# A helical minibinder against a putative pre-16S rRNA nuclease

The starting design was a three-helix minibinder of 94 residues, set against a bacterial putative pre-16S rRNA nuclease.

Target: MQEQPRILALDVGTKTIGVAVSDPLGITAQAVETIRRQSVTQDLAQLQRLVQLYNPERFVVGYPLSMSGAPGPQAQFVETFVEHLRGLELPIDYIDERLTTKQAATALIATGMRRDKRKAVIDQQAAVLILQSYLDRRSRRQAAPDAHQEP

Starting design: DDDEILQLSDFFTFDVTAKSLMRFLKENRDNPEYRKYYDRIDEIFNEFQALLKELMDRDDDDDKDELFRELRRLMREYYEILEEAIEFVREERQ

Modelled complex:
């Protein structure tokens, strides 16, 4: 119906940061690039360039949880990076990567894809999947004042 | 090997993200322009799903190059339609 502010989603790893952006309508996630990590200062400069290009309203960052629901082994690594990211002065939302990973795996199993390929596929596009999950969840909330039928 | 994983990754994320766009367009199909975009994308998506299933059903030894080419062509058509939809929304600002 109308243009929406953009959202940048990040999949923060030790070697790379995957980046996705919402389309101008705020409906679908699109891959942007993969930043090869160098230093925190250089990584933030690359993200500042993307902020200037897309003028996003917020960051969305994947958050790794263990199967118990507690922060996983990589959570501290992500949190440390996010502390630096706050210097760009945009809101930052976390999204639980377990939910995104489970939904992606279920869809890939339905296609008949073998297990070894499923993990590689999910890892390649994690930022897009993170953002698409966020956008879908937002869409349901905006529809939901009387959305009694949605599972 | 790695190239195949990249292409499969693109196909899978396209499958996921296109479903979200189609759901939005279907819920707003009382607008004639959104219905037109929905019909075009629905046709592309159905063909994409059929070819993706055929790709997944083939043995690893089989030649898959034509299926990869056709899947990429359908994705390209989809993104062209998405761009048209964005331009339509932008023109309403005038």
């Amino acid at each position: 119906m109308q243009e929406q502010p953009r959202i940048l989603a990040l999949d923060v790893g030790t070697k790379t940061i995957g980046v996705a952006v919402s389309d101008p309508l705020g409906i679908t996630a699109q891959a942007v690039e993969t930043i090869r990590r160098q230093s925190v200062t250089q990584d933030l400069a690359q993200l500042q360039r993307l902020v200037q290009l897309y003028n996003p309203e917020r960051f969305v960052v994947g958050y790794p949880l263990s199967m118990s629901g507690a922060p996983g082994p990589q959570a501290q690594f992500v949190e440390t990076f996010v502390e630096h990211l706050r210097g760009l002065e945009l809101p930052i939302d976390y999204i639980d990567e377990r939910l995104t990973t489970k939904q992606a795996a279920t869809a890939l199993i339905a296609t008949g894809m073998r297990r070894d390929k499923r993990k590689a596929v999910i890892d390649q596009q994690a930022a897009v999947l993170i953002l698409q999950s966020y956008l879908d969840r937002r869409s349901r909330r905006q529809a939901a004042p009387d959305a009694h039928q949605e599972p | 090997d790695d190239d195949e994983i990249l292409q499969l990754s693109d196909f899978f994320t396209f499958d996921v993200t296109a479903k979200s766009l189609m759901r939005f367009l279907k819920e707003n199909r009382d607008n004639p322009e959104y219905r037109k975009y929905y019909d075009r994308i629905d046709e592309i998506f159905n063909e994409f799903q059929a070819l993706l299933k055929e790709l997944m059903d083939r043995d690893d030894d089989d030649d898959k190059d034509e299926l990869f080419r056709e899947l990429r062509r359908l994705m390209r058509e989809y993104y062209e339609i998405l761009e048209e939809a964005i331009e339509f929304v932008r023109e309403e600002r005038q």

Binder helix 1 lay along the target's helical surface, with Phe12 among hydrophobic side chains and salt bridges at Glu4 and Arg23. Helices 2 and 3 reached neighbouring loops and the target's N-terminus.

All structures and outcomes here were computed, so binding was predicted and never measured. Each candidate added mutations to the template, the best binder so far.

## Helix 1 and the target's polar side chains

The first candidate combined p.Ser9Asp, p.Ser20Asn and p.Arg23Tyr. Ser9 had touched target Gln124 and Gln125, Ser20 had hydrogen-bonded to target Gln132 and Asp136, and Arg23 had paired with that aspartate. Predicted affinity decreased sharply, and no reliable pose emerged. Losing the salt bridge or crowding position 9 might have been responsible.

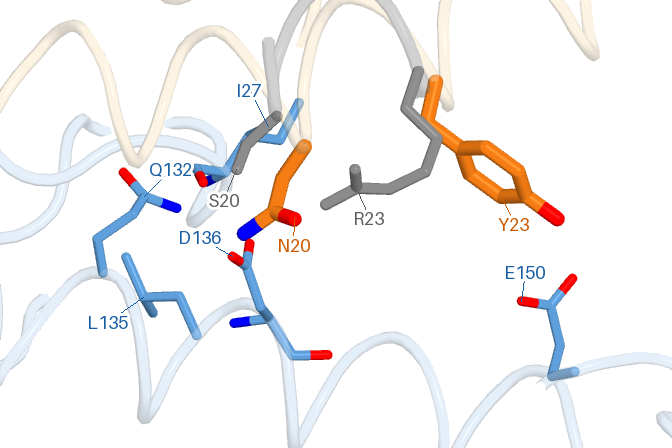
Mutations p.Ser20Asn and p.Arg23Tyr on the template's pose near target Gln132 and Asp136, with old side chains gray, new ones orange and target residues blue. Each close-up shows one of several predicted models, with close polar atoms joined by dashes; some don't hold up in repeat predictions, and the text doesn't count them.

Next came p.Leu6Asn, p.Thr13Phe and p.Thr17Asn, at residues resting on target Gln124, Gln125/Val128 and Thr28/Gln132, respectively. The modelled interface deteriorated badly. Both asparagines found hydrogen bonds and Phe13 reached target Ala29 and Gln30, but the ring may have been too bulky for close helix packing.

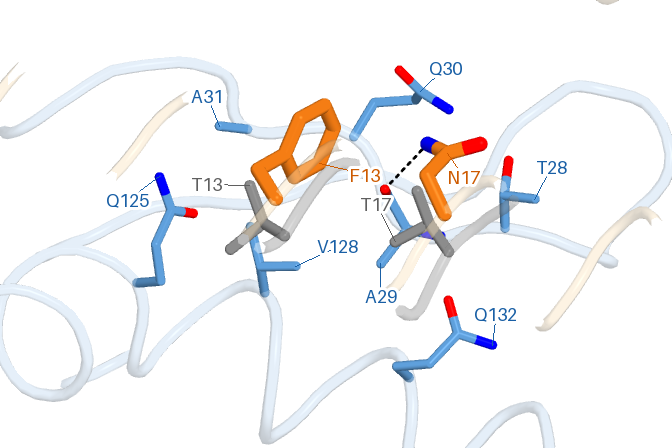
Mutations p.Thr13Phe and p.Thr17Asn beside target Thr28, Ala29, Gln125 and Val128.

## The ends of helix 1 and the helix 3 flank

Another candidate carried p.Glu4His, p.Ile5Val, p.Leu82Tyr and p.Arg90Tyr. Glu4 and Arg90 had paired with target Lys117 and Glu3, Ile5 had met target Lys117 and Ala120, and Leu82 had grazed target Asp23. It was predicted to bind worse. Tyr82 hydrogen-bonded to target Asp23, but both salt bridges disappeared and packing thinned at binder positions 5, 86 and 89, perhaps a cumulative cost.

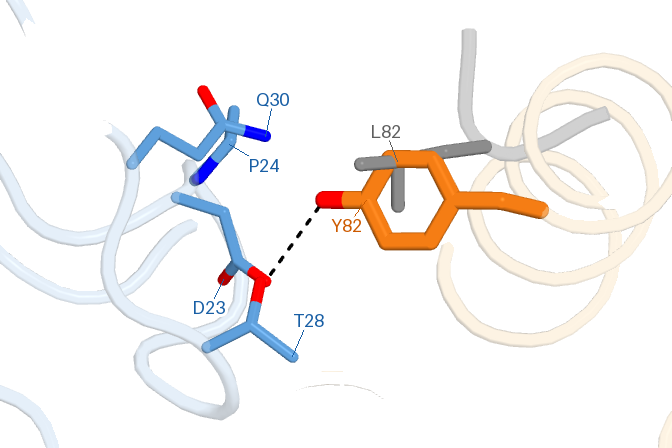
Mutation p.Leu82Tyr beside target Asp23, Pro24, Thr28 and Gln30.

The mutations p.Thr13Asp, p.Arg23His and p.Phe24Ile replaced contacts with target Gln125/Val128, Asp136 and Ile27, respectively. Predicted affinity decreased steeply, leaving no dependable pose. A carboxylate against valine would be costly to bury, although the other changes could also have contributed.

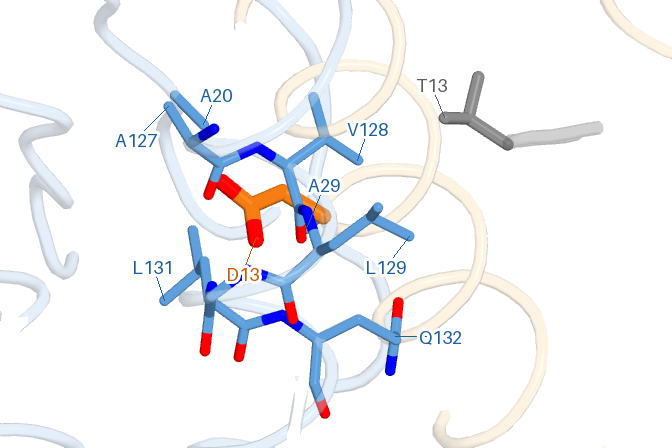
Mutation p.Thr13Asp on the template's pose near target Val128, Leu129 and Gln132.

## The hydrophobic patch and its rim

Phe12 had nestled against target Ala104, Leu108, Val121 and Leu129. The mutation p.Phe12Trp came with p.Leu6Ile, p.Arg23Thr and p.Arg90Glu, at residues meeting target Gln124, Asp136 and Glu3. This candidate was predicted to bind far worse, and its placement was uncertain. Tryptophan may have overfilled the patch, while Glu90 would have faced a like charge.

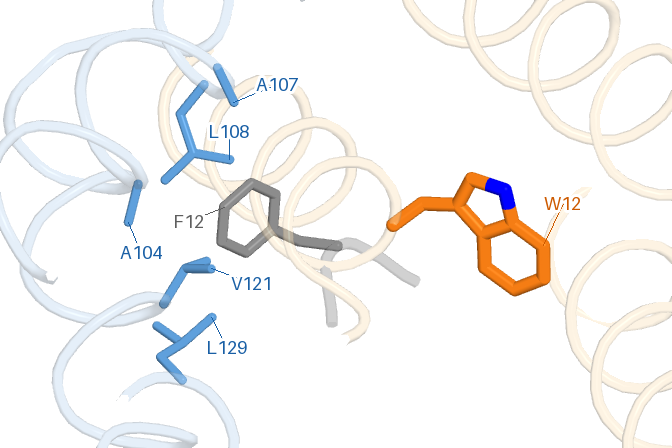
Mutation p.Phe12Trp on the template's pose among target Ala104, Leu108, Val121 and Leu129.

The set p.Leu6Arg, p.Ser9Asp, p.Phe24Tyr and p.Leu82Tyr altered residues by target Gln124, Gln124/Gln125, Ile27 and Asp23, respectively. The modelled interface deteriorated greatly. Arg6 lost contact and Tyr24 stayed on target Ile27, while Asp9 and Tyr82 made hydrogen bonds. Those bonds possibly failed to repay the cost of placing Asp9's charge against target Val121.

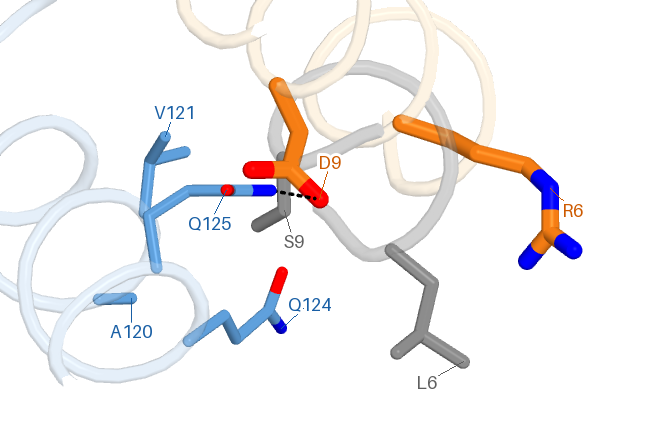
Mutations p.Ser9Asp and p.Leu6Arg near target Val121, Gln124 and Gln125.

With p.Glu4Lys, p.Leu8Met and p.Glu92Ala, the changes fell on the partner of target Lys117, a contact with target Met113 and a glancing one with target Met1. Predicted affinity was essentially unchanged. None of the new side chains held a steady contact, suggesting that the Glu4 salt bridge was dispensable.

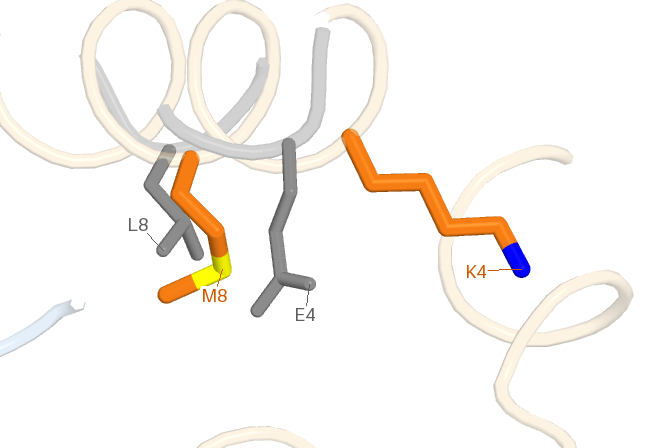
Mutations p.Leu8Met and p.Glu4Lys, with the old binder laid onto the new pose and no target residue close enough to draw.

The following candidate brought p.Ser9Pro, p.Phe24His and p.Ile86Ala, where the old residues had touched target Gln124/Gln125, Ile27 and Pro24/Leu25. Predicted affinity decreased heavily, with no convincing pose. Proline probably disturbed helix 1, and the other mutations reduced hydrophobic surface facing the target's loop.

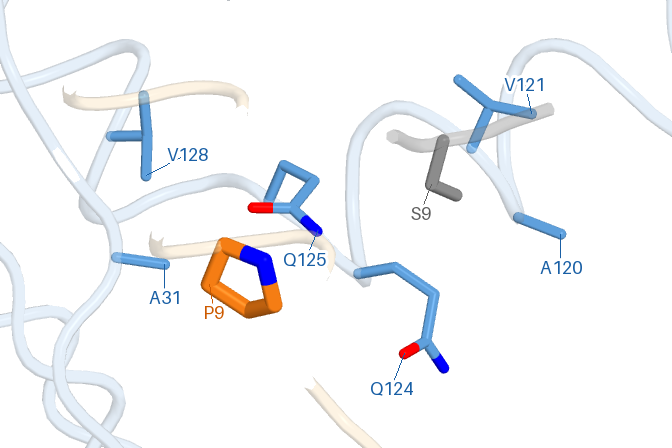
Mutation p.Ser9Pro on the template's pose near target Val121, Gln124 and Gln125.

The mutation p.Phe12Val returned to the hydrophobic patch, alongside p.Thr17Val and p.Tyr34Met, whose predecessors had contacted target Thr28/Gln132 and Met1. The modelled interface held level. Val12 touched only target Leu108 and Val121, Val17 kept threonine's partners, and Met34 packed on target Met1 without tyrosine's hydrogen bond. Position 12 apparently needed no aromatic ring.

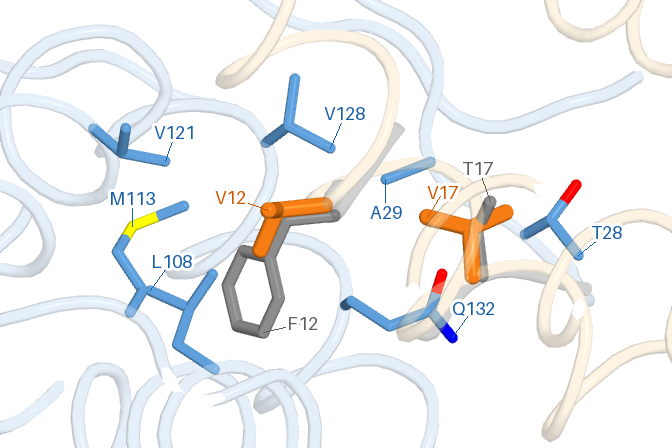
Mutations p.Phe12Val and p.Thr17Val near target Thr28, Leu108, Val121 and Gln132.

Then p.Ser9Gly and p.Phe12Leu, at the target's glutamine pair and hydrophobic patch, joined p.Asp63Lys, which replaced a residue with no steady contact. Predicted affinity increased, and this candidate became the template. Leu12 kept phenylalanine's partners and added target Ile122, Gly9 only brushed the surface, and Lys63 stayed clear. Binder Ile5 and Leu8 now reached target Val121, so the smaller side chains may have let the helix settle closer.

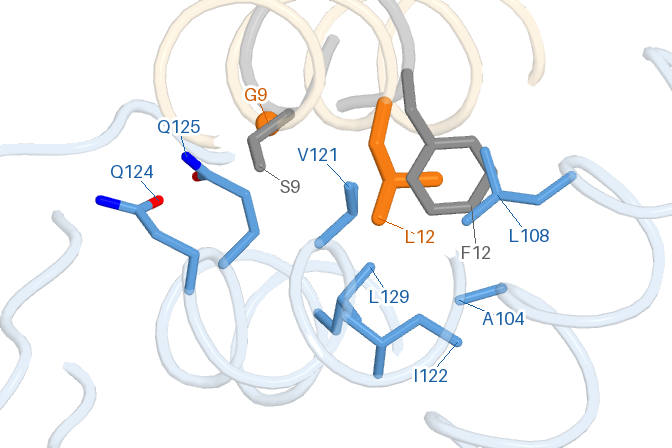
Mutations p.Phe12Leu and p.Ser9Gly near target Leu108, Val121, Ile122 and Gln125.

## Helices 2 and 3 beside the central helix

On that template came p.Thr13Ala, p.Ser20Ala, p.Leu52Phe and p.Val89Thr. Thr13 had hydrogen-bonded to target Gln125 and touched Val128, and Ser20 had bonded to target Gln132 and Asp136. Leu52 and Val89 had rested on target Thr111 and Leu25. The modelled interface improved, and all four mutations were carried forward. Phe52 spread across target Leu108, Thr111 and Met113, Thr89 added target Met1, and Ala13 packed on target Gln125, while Ala20 made little contact. Broader hydrophobic packing and helix-favoring alanines plausibly outweighed the lost hydrogen bonds.

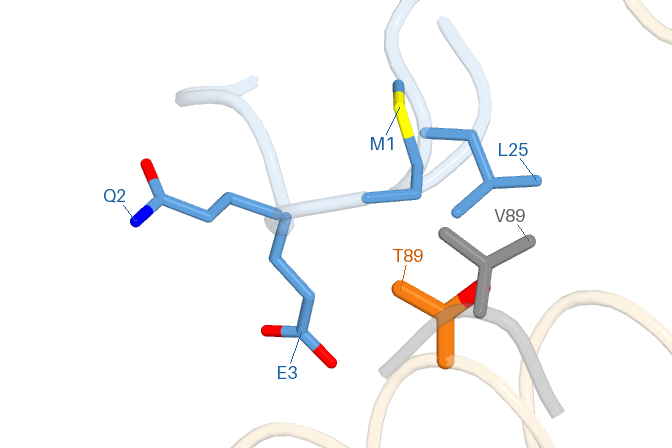
Mutation p.Val89Thr near target Met1, Glu3 and Leu25, with the old binder laid onto the new pose.

Among p.Arg40Gln, p.Glu54Arg, p.Arg90Leu and p.Glu92Lys, only Arg90 had held a steady contact, its salt bridge to target Glu3. The candidate was predicted to bind about equally well and was not adopted. Leu90 packed on target Glu3 and Leu25, perhaps compensating for the lost ion pair.

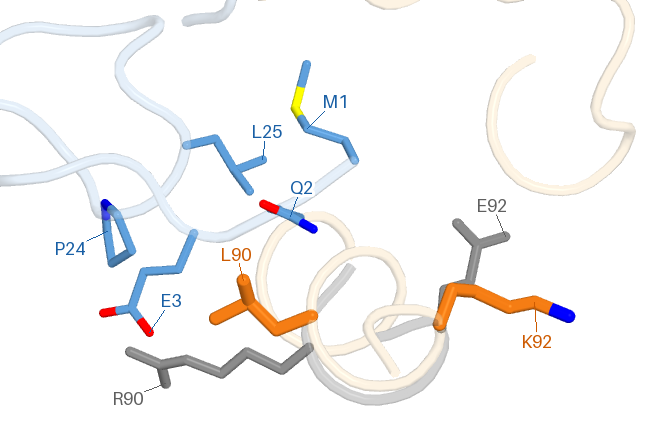
Mutations p.Arg90Leu and p.Glu92Lys near target Met1, Glu3 and Leu25.

The mutations p.Glu4Asp and p.Leu6Arg changed the partners of target Lys117 and Gln124, while p.Ala85Val altered a residue without steady contact. Predicted affinity scarcely moved, and the template stayed. Asp4 lost the salt bridge, and Arg6 and Val85 merely skimmed the target. Arg6 was therefore unlikely to explain the earlier decline by itself.

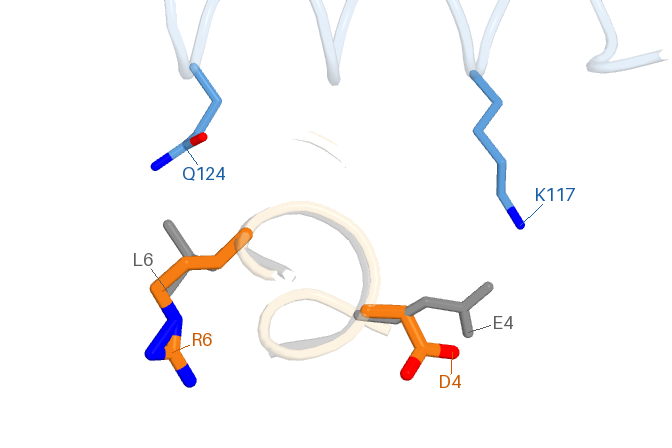
Mutations p.Leu6Arg and p.Glu4Asp near target Lys117 and Gln124.

Next, p.Glu4Arg, p.Phe52Val and p.Arg93Lys replaced the salt bridge to target Lys117, the ring over target Leu108, Thr111 and Met113, and a faint contact with target Glu3. The modelled interface deteriorated. Arg4 made no steady contact, Lys93 met target Gln2, and Val52 retained only target Thr111. Since charge reversal at position 4 had been tolerated before, the lost ring was the likelier cause.

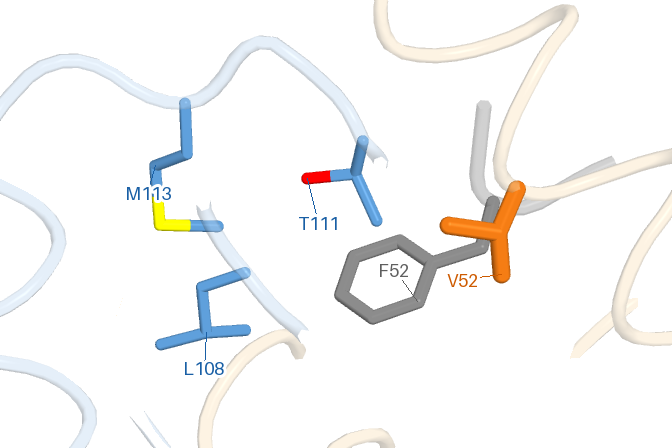
Mutation p.Phe52Val against target Leu108, Thr111 and Met113.

A further candidate combined p.Leu8Asn, p.Gly9Val, p.Lys53Arg and p.Ile86Tyr. Leu8 had packed on target Met113, Lys117 and Val121, and Ile86 on target Pro24 and Leu25. Gly9 and Lys53 had lain lightly against target Val121/Gln125 and Ala110/Thr111. It was predicted to bind much worse. Tyr86 gained hydrogen bonds to target Asp23 and Thr28, but Asn8 disengaged and binder residues 5, 6 and 13 lost packing, as though Val9 had propped the helix away.

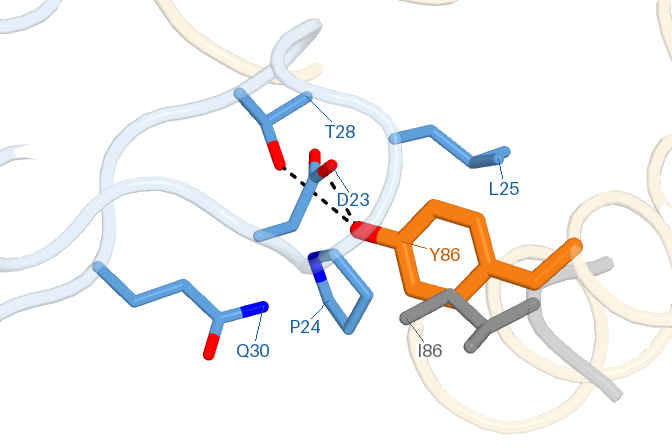
Mutation p.Ile86Tyr beside target Asp23, Pro24, Leu25 and Thr28.

## The whole interface

The best design carried p.Ser9Gly, p.Phe12Leu, p.Thr13Ala, p.Ser20Ala, p.Leu52Phe, p.Asp63Lys and p.Val89Thr. It was predicted to bind far better than the start, with a confidently modelled interface.

Final design: DDDEILQLGDFLAFDVTAKALMRFLKENRDNPEYRKYYDRIDEIFNEFQALFKELMDRDDDDKKDELFRELRRLMREYYEILEEAIEFTREERQ

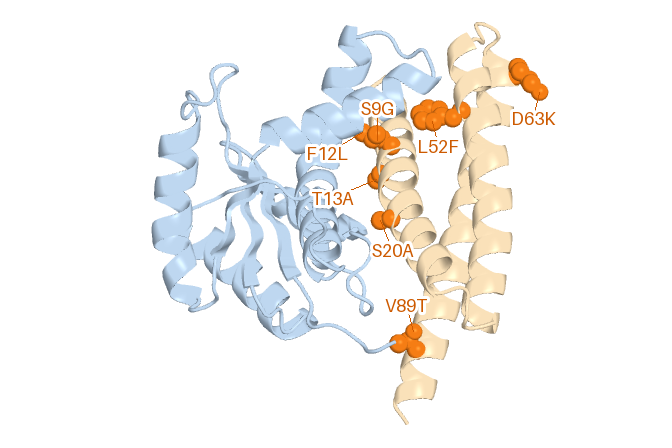
The final complex, with the target pale blue, the binder pale orange and side chains differing from the start as orange spheres.

No mutation was tested alone, so individual preferences remained inferences. The predictions favored hydrophobic binder residues over target Leu108, Met113 and Val121, namely Ile5, Leu8, Leu12 and Phe52, with small residues at 9, 13 and 20. They also supported keeping Arg23 opposite target Asp136, and Phe24 and Ile86 on the target's Pro24–Ile27 loop, since every candidate replacing them fared far worse. The salt bridges at binder positions 4 and 90 appeared negotiable.

The predictions disfavored bulk or negative charge at binder positions 9 and 13, proline within helix 1, tryptophan at 12 and a small side chain at 52. Hydrogen bonds from tyrosine at 82 or 86 never rescued a candidate, and close hydrophobic fit seemed to matter more.